Target, a glyoxalase from Actinomycetes (possibly one domain of it): MPAITSRDVAAAEALYCGILGLEVAMRDEDSGFRMLRSPSNPSAQLVINDDGAVALPPGLVIDVGEAGEVDRVHASVSGMGLPVVDALSTRDWGIRRFSFVDTQGVCVTVVAHESPAERSPEAN
Starting binder, a nanobody (single-domain VHH): QVQLVESGGGLVQAEGSLRLSCLVSGDFFNYDSLGWYRQAPGKQREFVARISIIDRTDYADSVRGRFTISKDNSKKTLYLQMGSLQPEDTAVYYCRLQDGVSYWGQGTQVTVSS

In silico complex, binder last:
């Protein structure tokens, strides 16, 4: 389950609900904890923690399930004027991705495979 | 800079098992995929297995069902569990990280005796 920290959990909630179509599944006002979930894909979840002593890896990687969703999220992020720091592209193995910086300074990578997994042997 | 260091190779009898490890230095979150390739003497380097940043896996037909690729992000380590080894699996095994360009490790020798 991906997780981020935020100095303003309400702002982070609003951002990710807007760009990913998530809804609040759980909110704990005392701790500032949020769990967001996709109503159309319940396995798509995001946790937001209050900015405390929580050690998280640099950046966040969000699997949005299909390449069309990557492009849709990219359009939303760009329309909001958030910085895209790794341009939308299709990489080797049909990996569709881009990266942006959210309102809290977190580098976020939005990604999906363009097609179902198939064997793709490579020659050197 | 990204650096890759393979380990776990060695000599093993046919039908034996080995686990290869690849330690990745640098930013482990800025990749598209990680993979294992191998090169036997006199042959071209060939694909063995790969795992994407979102955990999709792919295997060469020759190893499917016998090898398992996995990763541990907290240890910045890629693994290849090799089972039911045969003499034809003898090769130098290389770890690869792809992030638009390829980074390769130095390789680790696997030798399977009959």
């Amino acid at each position: 389950m991906p997780a981020i920290t935020s100095r303003d959990v309400a702002a982070a909630e609003a951002l990710y609900c807007g760009i990913l179509g998530l809804e609040v599944a759980m909110r704990d006002e005392d701790s500032g904890f949020r769990m967001l979930r996709s109503p159309s894909n319940p396995s798509a979840q995001l946790v937001i923690n209050d900015d405390g002593a929580v050690a998280l890896p640099p950046g966040l990687v969000i699997d949005v399930g299909e390449a069309g969703e990557v492009d849709r999220v990219h359009a939303s992020v760009s329309g909001m004027g958030l910085p895209v720091v790794d341009a939308l592209s299709t990489r080797d193995w049909g990996i569709r991705r881009f990266s942006f910086v959210d309102t809290q300074g977190v580098c976020v990578t939005v990604v999906a495979h363009e097609s179902p997994a198939e064997r793709s042997p490579e020659a050197n | 800079q990204v650096q890759l260091v393979e380990s776990g190779g060695g000599l093993v009898q046919a039908e034996g098992s080995l686990r290869l490890s690849c330690l990745v230095s640098g930013d482990f979150f800025n990749y598209d995929s990680l993979g294992w390739y191998r090169q036997a003497p006199g042959k071209q380097r060939e694909f063995v297995a790969r795992i994407s940043i979102i955990d999709r896996t792919d295997y060469a037909d020759s190893v499917r069902g016998r090898f398992t690729i996995s990763k541990d992000n907290s240890k910045k380590t890629l693994y290849l569990q090799m089972g039911s080894l045969q003499p034809e699996d003898t090769a130098v095994y290389y770890c690869r990280l792809q992030d638009g360009v390829s980074y390769w490790g130095q390789g680790t020798q696997v030798t399977v005796s009959s």

Residue numbers run sequentially along each chain shown, so the binder's don't follow an antibody numbering scheme. Nothing here has been tested in an assay: the structures, and every effect on binding, are a model's predictions.

The site is mostly strand surface on the target, with a few loop residues at its edge. Think of it as neighboring patches: a greasy one around Val61, Ile95 and Val111; a charged one with Arg91 and Arg97 beside Asp86 and Asp92; and Trp93 next to His113. In the starting model, the binder's CDR1 puts Asp32 against both arginines and Ser33 against Trp93. Its CDR2 lays Ile53 on Val61 and Ile54 on Asp63, Val111, Ala112 and His113, while Arg50, Ser52, Arg56 and Asp58 all touch Trp93. From CDR3, Gln98 reaches Asp92. Each design below changes the baseline, meaning the best design up to that point.

The first design makes one CDR2 substitution, Tyr59 to Asp. Looking at it, the predicted binding verdict is favorable, so Asp59 joins the baseline. The contacts don't explain why. Binder Tyr59 only brushes target Arg119, and Asp59 has no steady contact at all, despite carrying the opposite charge to that arginine. Binder Gln98 even loses its touch on target Asp92.

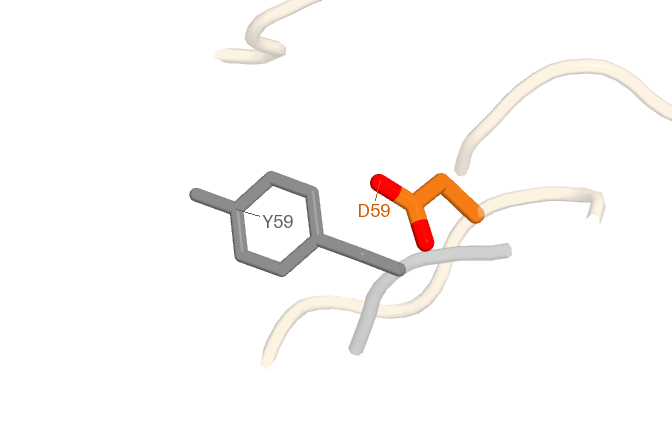
Close-up of Tyr59 to Asp, old side chain gray and new one orange, with no target residue (blue) close enough to be drawn. The close-ups each come from a single predicted structure, whose polar contacts are dashed; the discussion ignores those that don't recur across predictions.

Next come Ile54 to Tyr and Arg56 to Gln in CDR2, with Asp99 to Met in CDR3. This variant's affinity for the target is estimated to be far lower than the baseline's, so none is kept. Binder Ile54 rests on target Asp63, Val111, Ala112 and His113. Arg56 covers Trp93, His113, Pro116 and Ala117, and its side chain hydrogen-bonds to the backbone of Ser115. The model can't place the variant dependably. Tyr's extra bulk may not fit where Ile54 sits, but the three changes can't be separated.

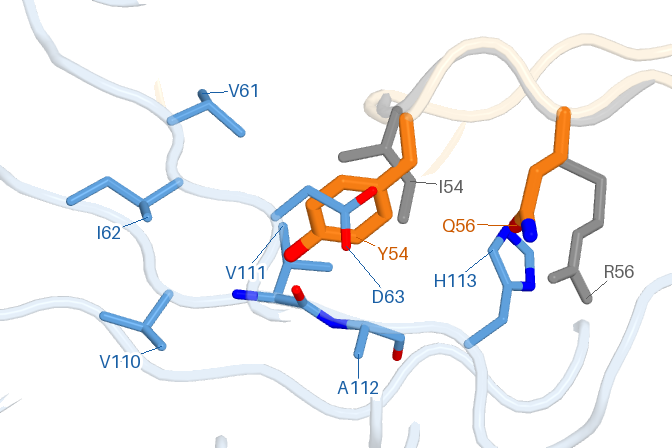
Close-up of Ile54 to Tyr and Arg56 to Gln, with the variant laid onto the earlier design's pose, near target residues including Asp63, Val111, Ala112 and His113.

Now two CDR1 substitutions, Phe29 to Leu and Asp32 to Met. Note re this pair: it is predicted to weaken affinity for the target severely, and the baseline stands. Before the change, binder Phe29 lies on target Gly59, and Asp32 forms salt bridges with Arg91 and Arg97. Afterwards there is no trustworthy pose to read. Met has no charge to offer those arginines, which is a likely part of the problem, though Leu29 could contribute too.

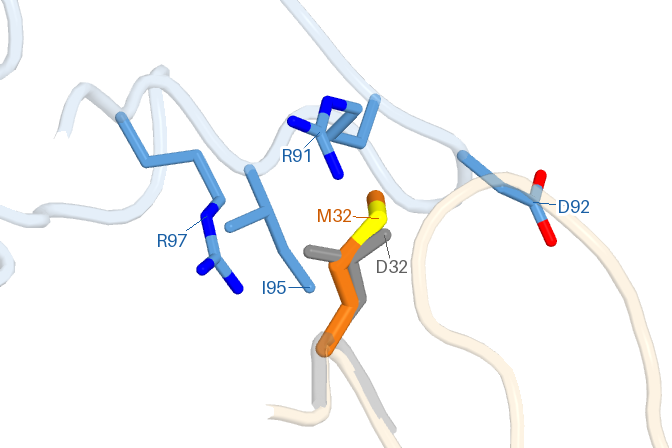
Close-up of Asp32 to Met, with the variant laid onto the earlier design's pose, near target Arg91, Asp92, Ile95 and Arg97.

The next design pairs Phe29 to Arg in CDR1 with Arg50 to Ala in CDR2. Binding of the target by this binder is predicted to deteriorate, and both changes are dropped. Arg29 still covers target Gly59 and adds Pro58, while Ala50 still touches Trp93. The pose shifts, and binder Asp58 gains a salt bridge with Arg119 while Arg56 gains a hydrogen bond to His113. Those gains evidently don't compensate. Ala's smaller surface against Trp93 may be one cost, but the pair stays unresolved.

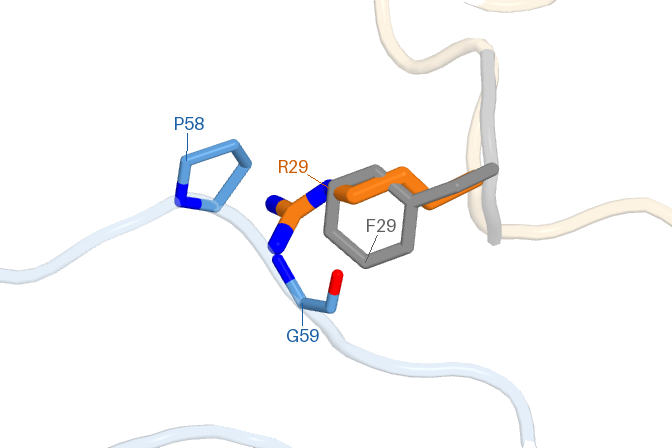
Close-up of Phe29 to Arg near target Pro58 and Gly59.

Ser33 to Ile in CDR1 is combined here with Gly100 to Arg in CDR3. Looking at the pair, the predicted binding verdict is favorable, and both residues enter the baseline. Binder Ser33 touches only target Trp93, whereas Ile33 covers Asp92, Trp93 and Ile95. Gly100 has no steady contact, but Arg100 forms a salt bridge with Asp86 and lies along Arg91, a like charge. The likely reading is that added greasy surface and a new charge pair outweigh that repulsion. Neither substitution can claim the gain alone.

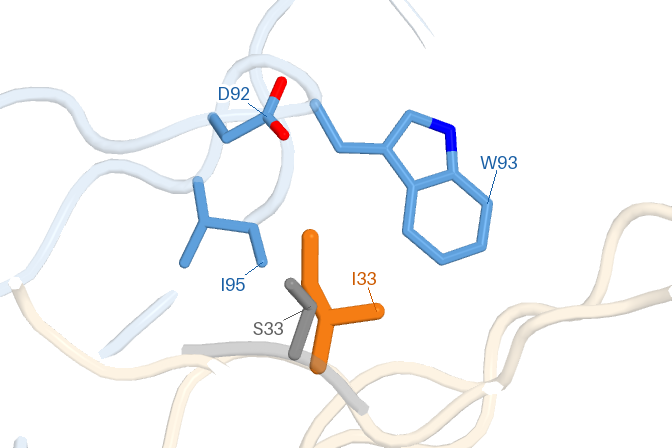
Close-up of Ser33 to Ile near target Asp92, Trp93 and Ile95.

From this new baseline, the design takes Ile33 to Tyr in CDR1, plus Ile51 to Asn and Arg56 to Gln in CDR2. The variant's affinity for the target is estimated to be lower than the baseline's, so all three are discarded. Tyr33 gains a hydrogen bond to target Asp92 and keeps Trp93, but gives up Ile95. Residue 51 stays at the margin of Trp93 either way. Gln56 keeps His113 and loses Trp93, and binder Gln98 loses its hydrogen bond to Asp92. Reduced coverage of the greasy surface is a plausible reason, shared among the changes.

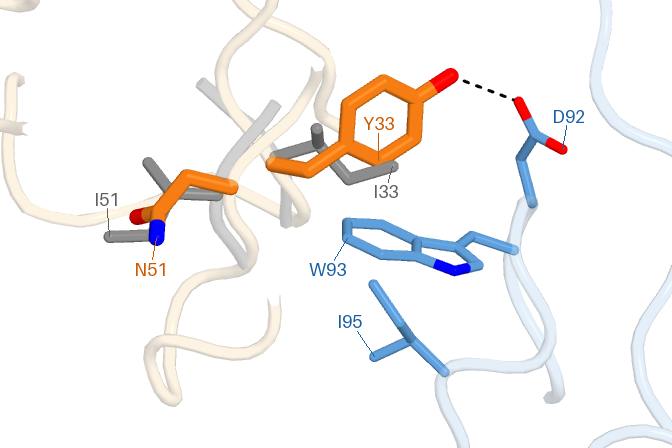
Close-up of Ile33 to Tyr and Ile51 to Asn near target Asp92, Trp93 and Ile95.

Phe29 to Val in CDR1 goes together with Ile53 to Trp in CDR2. Note re this combination: it is predicted to weaken affinity for the target drastically, and the baseline is unchanged. In this baseline, binder Phe29 has no steady contact, while Ile53 sits on target Val61. The model finds no reliable placement for the variant. Trp is much larger than Ile, so crowding at position 53 is a reasonable suspicion, not an isolated cause.

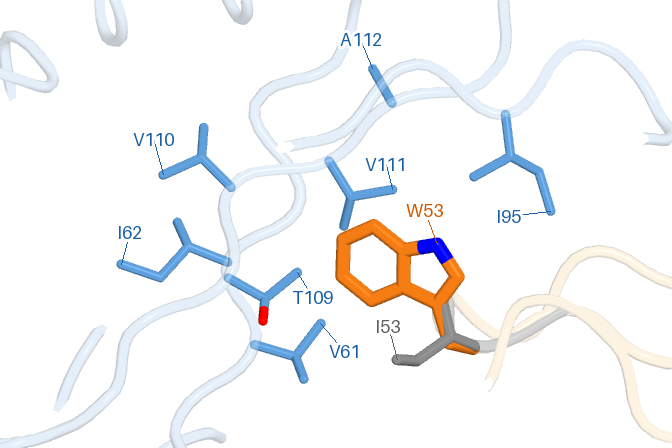
Close-up of Ile53 to Trp, with the variant laid onto the earlier design's pose, near target residues including Val61, Ile95 and Val111.

The following design swaps Asp58 to Lys in CDR2 and Gln98 to Arg in CDR3. Binding of the target by this binder is predicted to deteriorate sharply, so neither is carried forward. Binder Asp58 touches target Trp93, and Gln98 hydrogen-bonds to Asp92. The model no longer settles on a dependable pose. An arginine facing Asp92 looks sensible on paper, so the old contacts don't really explain the size of the drop.

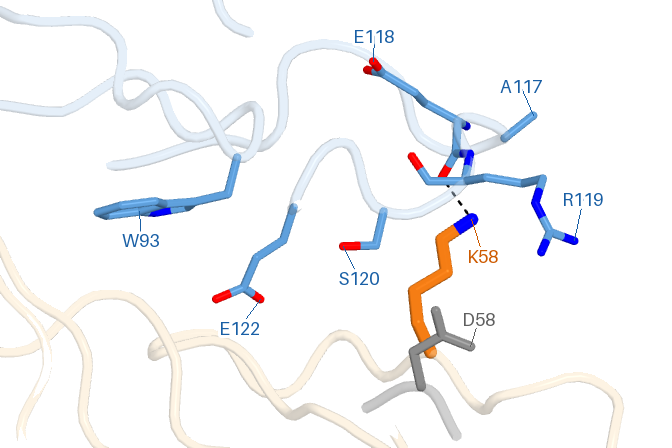
Close-up of Asp58 to Lys near target residues including Trp93, Arg119 and Glu122.

Here the substitutions are Ser52 to Tyr in CDR2 and Arg100 to Leu in CDR3. Looking at them together, the predicted binding verdict is strongly unfavorable, and the baseline holds. Small binder Ser52 touches target Trp93 and His113 and hydrogen-bonds to His113; Arg100 has its salt bridge with Asp86. No credible pose comes back for the variant. Leu cannot form that salt bridge, which probably hurts, but Tyr52 may hurt as well.

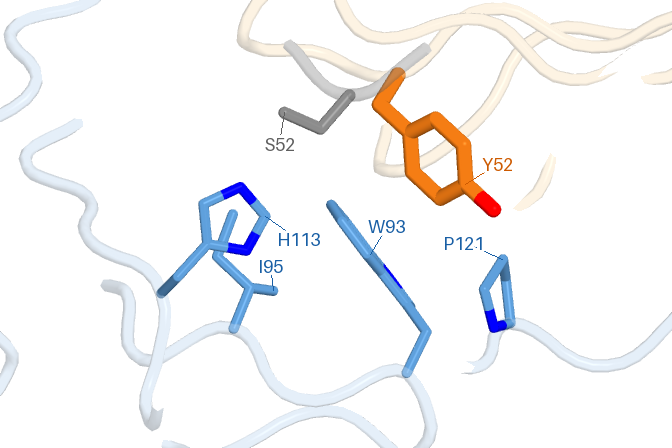
Close-up of Ser52 to Tyr near target Trp93, Ile95, His113 and Pro121.

A single CDR1 substitution follows, Tyr31 to Lys. The variant's affinity for the target is estimated to be close to that of the baseline, which therefore stays as it is. The backbone of binder Tyr31 hydrogen-bonds to target Arg97, and Lys31 has no steady contact. The backbone of neighboring Asn30 picks up a hydrogen bond to Arg97 instead, and Phe29 now reaches Gly59 and Val61. That exchange may be why the change comes out roughly even.

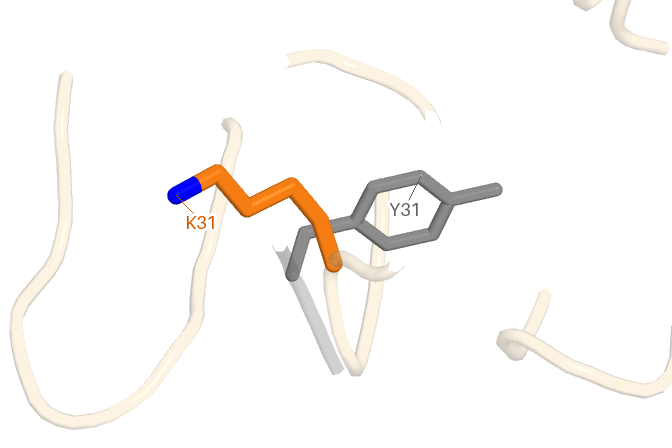
Close-up of Tyr31 to Lys, with the old binder laid onto the new pose and no target residue close enough to be drawn.

The same Tyr31 to Lys returns with Asn30 to Asp, also in CDR1, and Ile53 to Leu in CDR2. Note re this trio: it is predicted to improve affinity for the target, and all three join the baseline. Binder Leu53 covers target Val61, Ile95 and Val111, where Ile53 met only Val61. The backbone at Asp30 hydrogen-bonds to Arg97, and Phe29 rests on Gly59 and Val61, while Ile54 gives up Val111. Since Lys31 alone is about neutral, the wider greasy contact of Leu53 is a fair candidate for the gain, but Asp30 isn't ruled out.

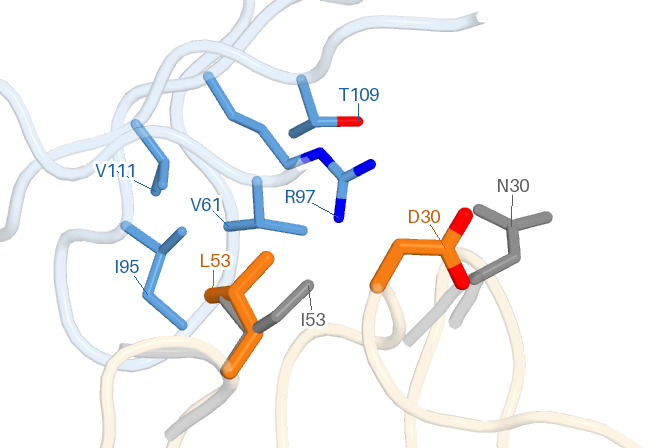
Close-up of Ile53 to Leu and Asn30 to Asp near target Val61, Ile95, Arg97, Thr109 and Val111.

With that baseline in place, Asp32 to Ser is tried alone in CDR1. Binding of the target by this binder is predicted to deteriorate severely, and Asp32 stays. Binder Asp32 forms salt bridges with target Arg91 and Arg97; Ser32 has no steady contact. The pose also shifts: Phe29 comes off Gly59 and Val61, and the backbone hydrogen bond to Arg97 moves from Asp30 to Lys31. Losing the negative charge is the likely root, since no other residue is changed.

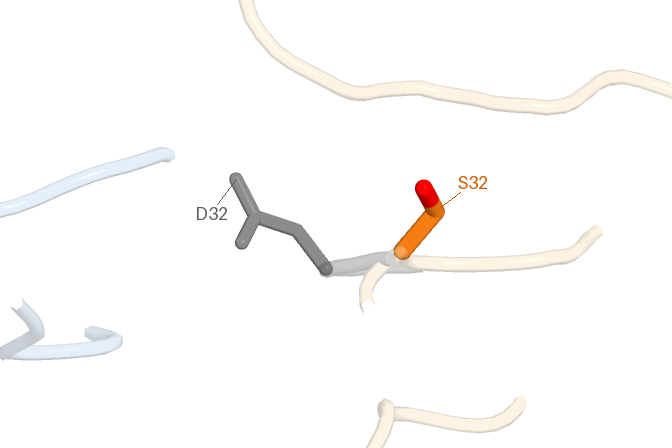
Close-up of Asp32 to Ser, with the old binder laid onto the new pose and no target residue close enough to be drawn.

Another lone CDR1 substitution is Phe29 to Ile. Looking at it, the predicted binding verdict is unfavorable, and Phe29 is retained. The Phe ring lies on target Gly59 and Val61, whereas Ile29 only grazes them and Pro58. Elsewhere, binder Ile54 gains Val111 and Arg56 gains Ala117, apparently too little to make up for it. Ile is greasy as well, so the smaller reach of its side chain is the likelier issue.

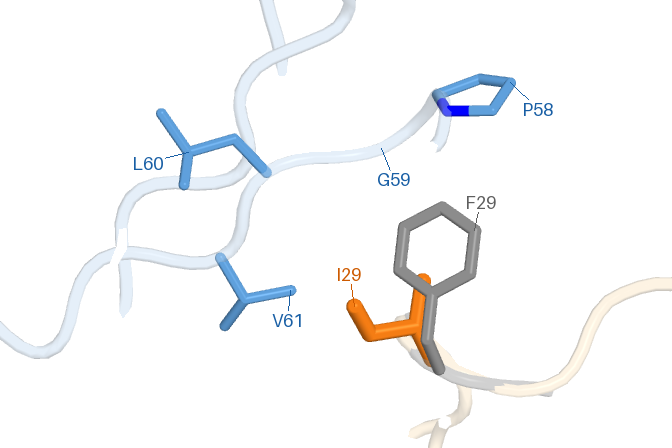
Close-up of Phe29 to Ile near target Pro58, Gly59, Leu60 and Val61.

This design changes all three CDRs: Lys31 to Tyr, Asp58 to Ala and Arg100 to Gly. The variant's affinity for the target is estimated to be far lower than that of the baseline, so nothing is adopted. Binder Lys31 is only marginally near target Arg97, Asp58 touches Trp93, and Arg100 holds its salt bridge with Asp86. The variant has no pose worth interpreting. Gly100 gives up the charge pair with Asp86, a probable contributor, but the blame can't be divided.

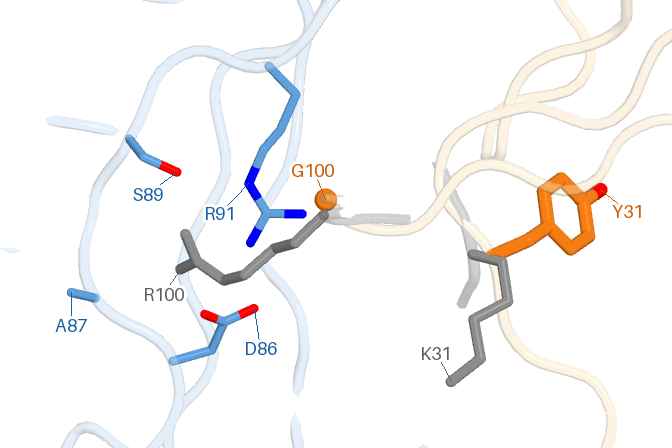
Close-up of Arg100 to Gly and Lys31 to Tyr, with the variant laid onto the earlier design's pose, near target Asp86, Ala87, Ser89 and Arg91.

CDR1 alone is altered next, by Phe29 to Tyr, Asp30 to Gly and Ile33 to Ala. Note re this set: it is predicted to weaken affinity for the target, and the baseline is kept. Tyr29 still covers target Gly59 and Val61, and its side chain adds a hydrogen bond to the backbone of Val61. Gly30 keeps its backbone hydrogen bond to Arg97. Ala33, however, touches only Trp93, losing Asp92 and Ile95. Binder Arg96 even gains a salt bridge with Asp92. The shrunken residue 33 looks like the clearest loss, though that remains an inference.

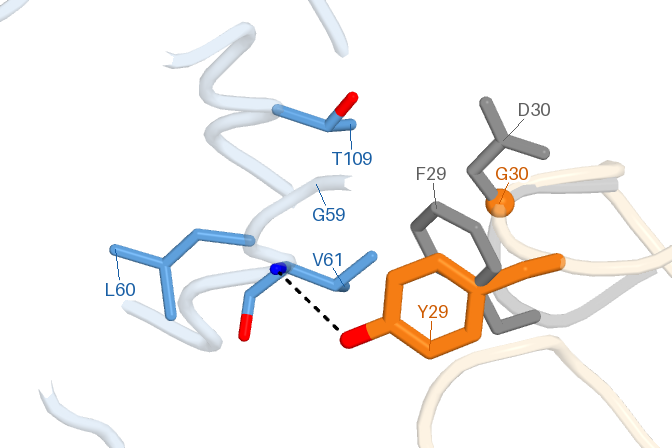
Close-up of Phe29 to Tyr and Asp30 to Gly near target Gly59, Leu60, Val61 and Thr109.

CDR1 again, now with Asp30 to Asn, Asp32 to Ser and Ile33 to Gly. Binding of the target by this binder is predicted to deteriorate sharply, and the baseline remains. At stake are binder Asp32's salt bridges with target Arg91 and Arg97, and Ile33's cover over Asp92, Trp93 and Ile95. The model offers no firm pose afterwards. Ser32 alone is already predicted to be very costly, so the lost charge probably matters here too; the shares of Asn30 and Gly33 are unknown.

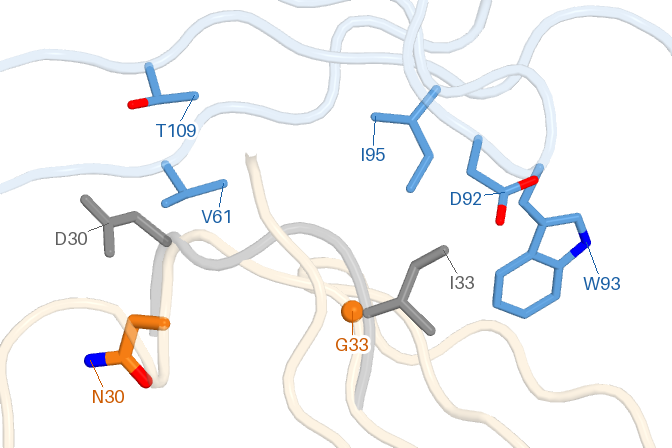
Close-up of Ile33 to Gly and Asp30 to Asn, with the variant laid onto the earlier design's pose, near target residues including Val61, Trp93 and Ile95.

In CDR2, Ser52 to Asn stands by itself. Looking at this substitution, the predicted binding verdict is strongly unfavorable, and Ser52 stays. Binder Ser52 touches target Trp93 and hydrogen-bonds to His113. Asn52 keeps Trp93 and adds Ile95, but the hydrogen bond to His113 is gone. Asn is polar too, so its larger size may be what disturbs this spot.

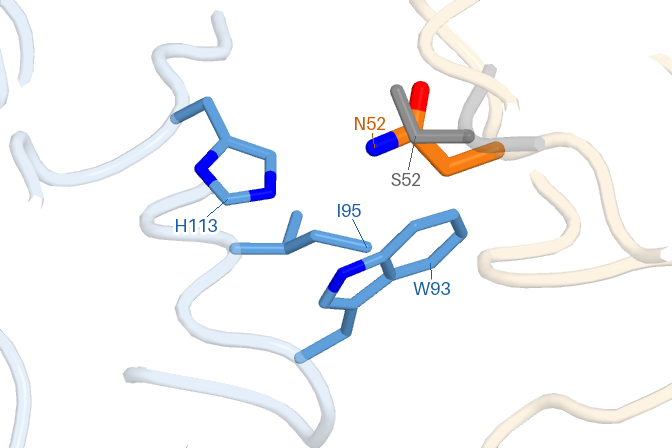
Close-up of Ser52 to Asn near target Trp93, Ile95 and His113.

Phe29 to Val now gets its own test in CDR1. The variant's affinity for the target is estimated to be lower than the baseline's, and Phe29 survives again. Val29 makes only glancing contact with target Gly59 and Val61, where the Phe ring lies firmly on both. Binder Ile54 picks up Val111, with no net benefit. As with Ile29, a shorter side chain seems to cover too little here.

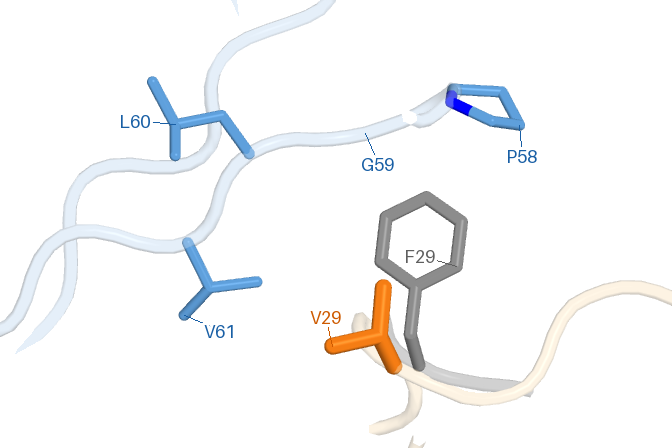
Close-up of Phe29 to Val near target Pro58, Gly59, Leu60 and Val61.

Last is Leu53 to Pro, in CDR2. Note re this substitution: it is predicted to weaken affinity for the target drastically, so Leu53 remains. Binder Leu53 spans target Val61, Ile95 and Val111, and with Pro53 the model finds no pose it can stand behind. Proline is greasy too, so its rigid backbone, which may disturb the loop, is a plausible culprit.

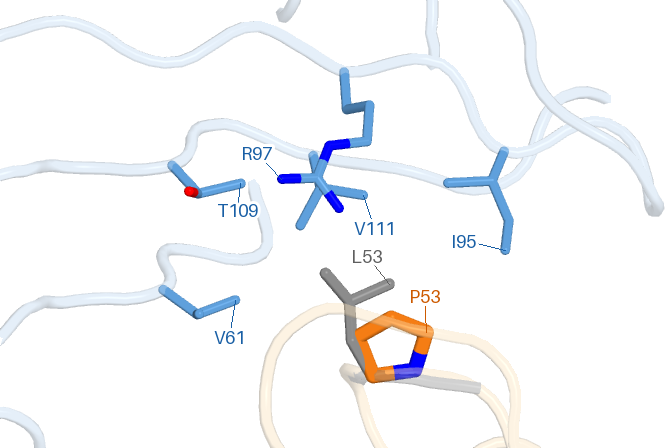
Close-up of Leu53 to Pro, with the variant laid onto the earlier design's pose, near target Val61, Ile95, Arg97, Thr109 and Val111.

The overall best is therefore the design carrying Asp30, Lys31, Ile33, Leu53, Asp59 and Arg100, predicted to bind far better than the starting nanobody: QVQLVESGGGLVQAEGSLRLSCLVSGDFFDKDILGWYRQAPGKQREFVARISLIDRTDDADSVRGRFTISKDNSKKTLYLQMGSLQPEDTAVYYCRLQDRVSYWGQGTQVTVSS

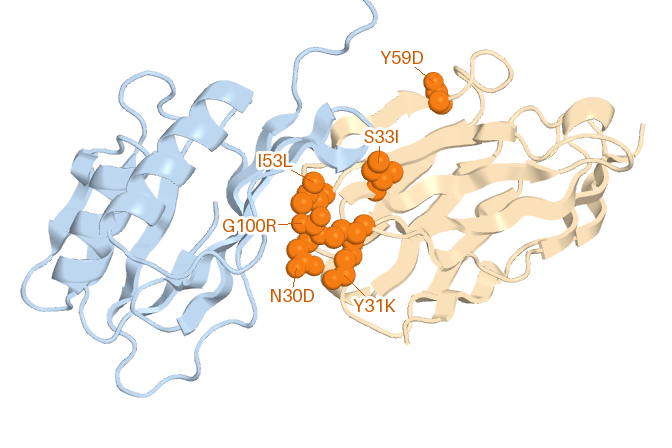
The whole final complex, target pale blue and binder pale orange, with the side chains that differ from the start as orange spheres.

So what does this target want from a binder? The predictions favor a negative charge at binder position 32, facing target Arg91 and Arg97; Ser there is very costly by itself. They favor a full aromatic ring at 29 over Gly59 and Val61, since Ile and Val each fall short alone. Tyr29 keeps the contacts, but has only been tried alongside other changes.

Position 53 wants a flexible, medium-sized greasy side chain for Val61, Ile95 and Val111. Leu does well as part of a trio, Pro fails alone, and Trp fails in company. Position 33 seems to want similar greasy bulk against Trp93 and Ile95: Ile arrives in a winning pair, while Tyr, Ala and Gly all sit in losing combinations. Position 52 favors a small Ser that can hydrogen-bond to His113, and even Asn is too much of a change.

At position 100, Arg opposite Asp86 looks useful, with the caution that it has never been tested alone. Keeping Ile54, Arg56, Asp58 and Gln98 is the safer choice, though their replacements have only failed in groups. Position 31 is tolerant between Tyr and Lys, and Asp59 helps for reasons the contacts don't show. Above all, the predictions advise against removing the charge at 32, trimming the ring at 29, or putting proline at 53.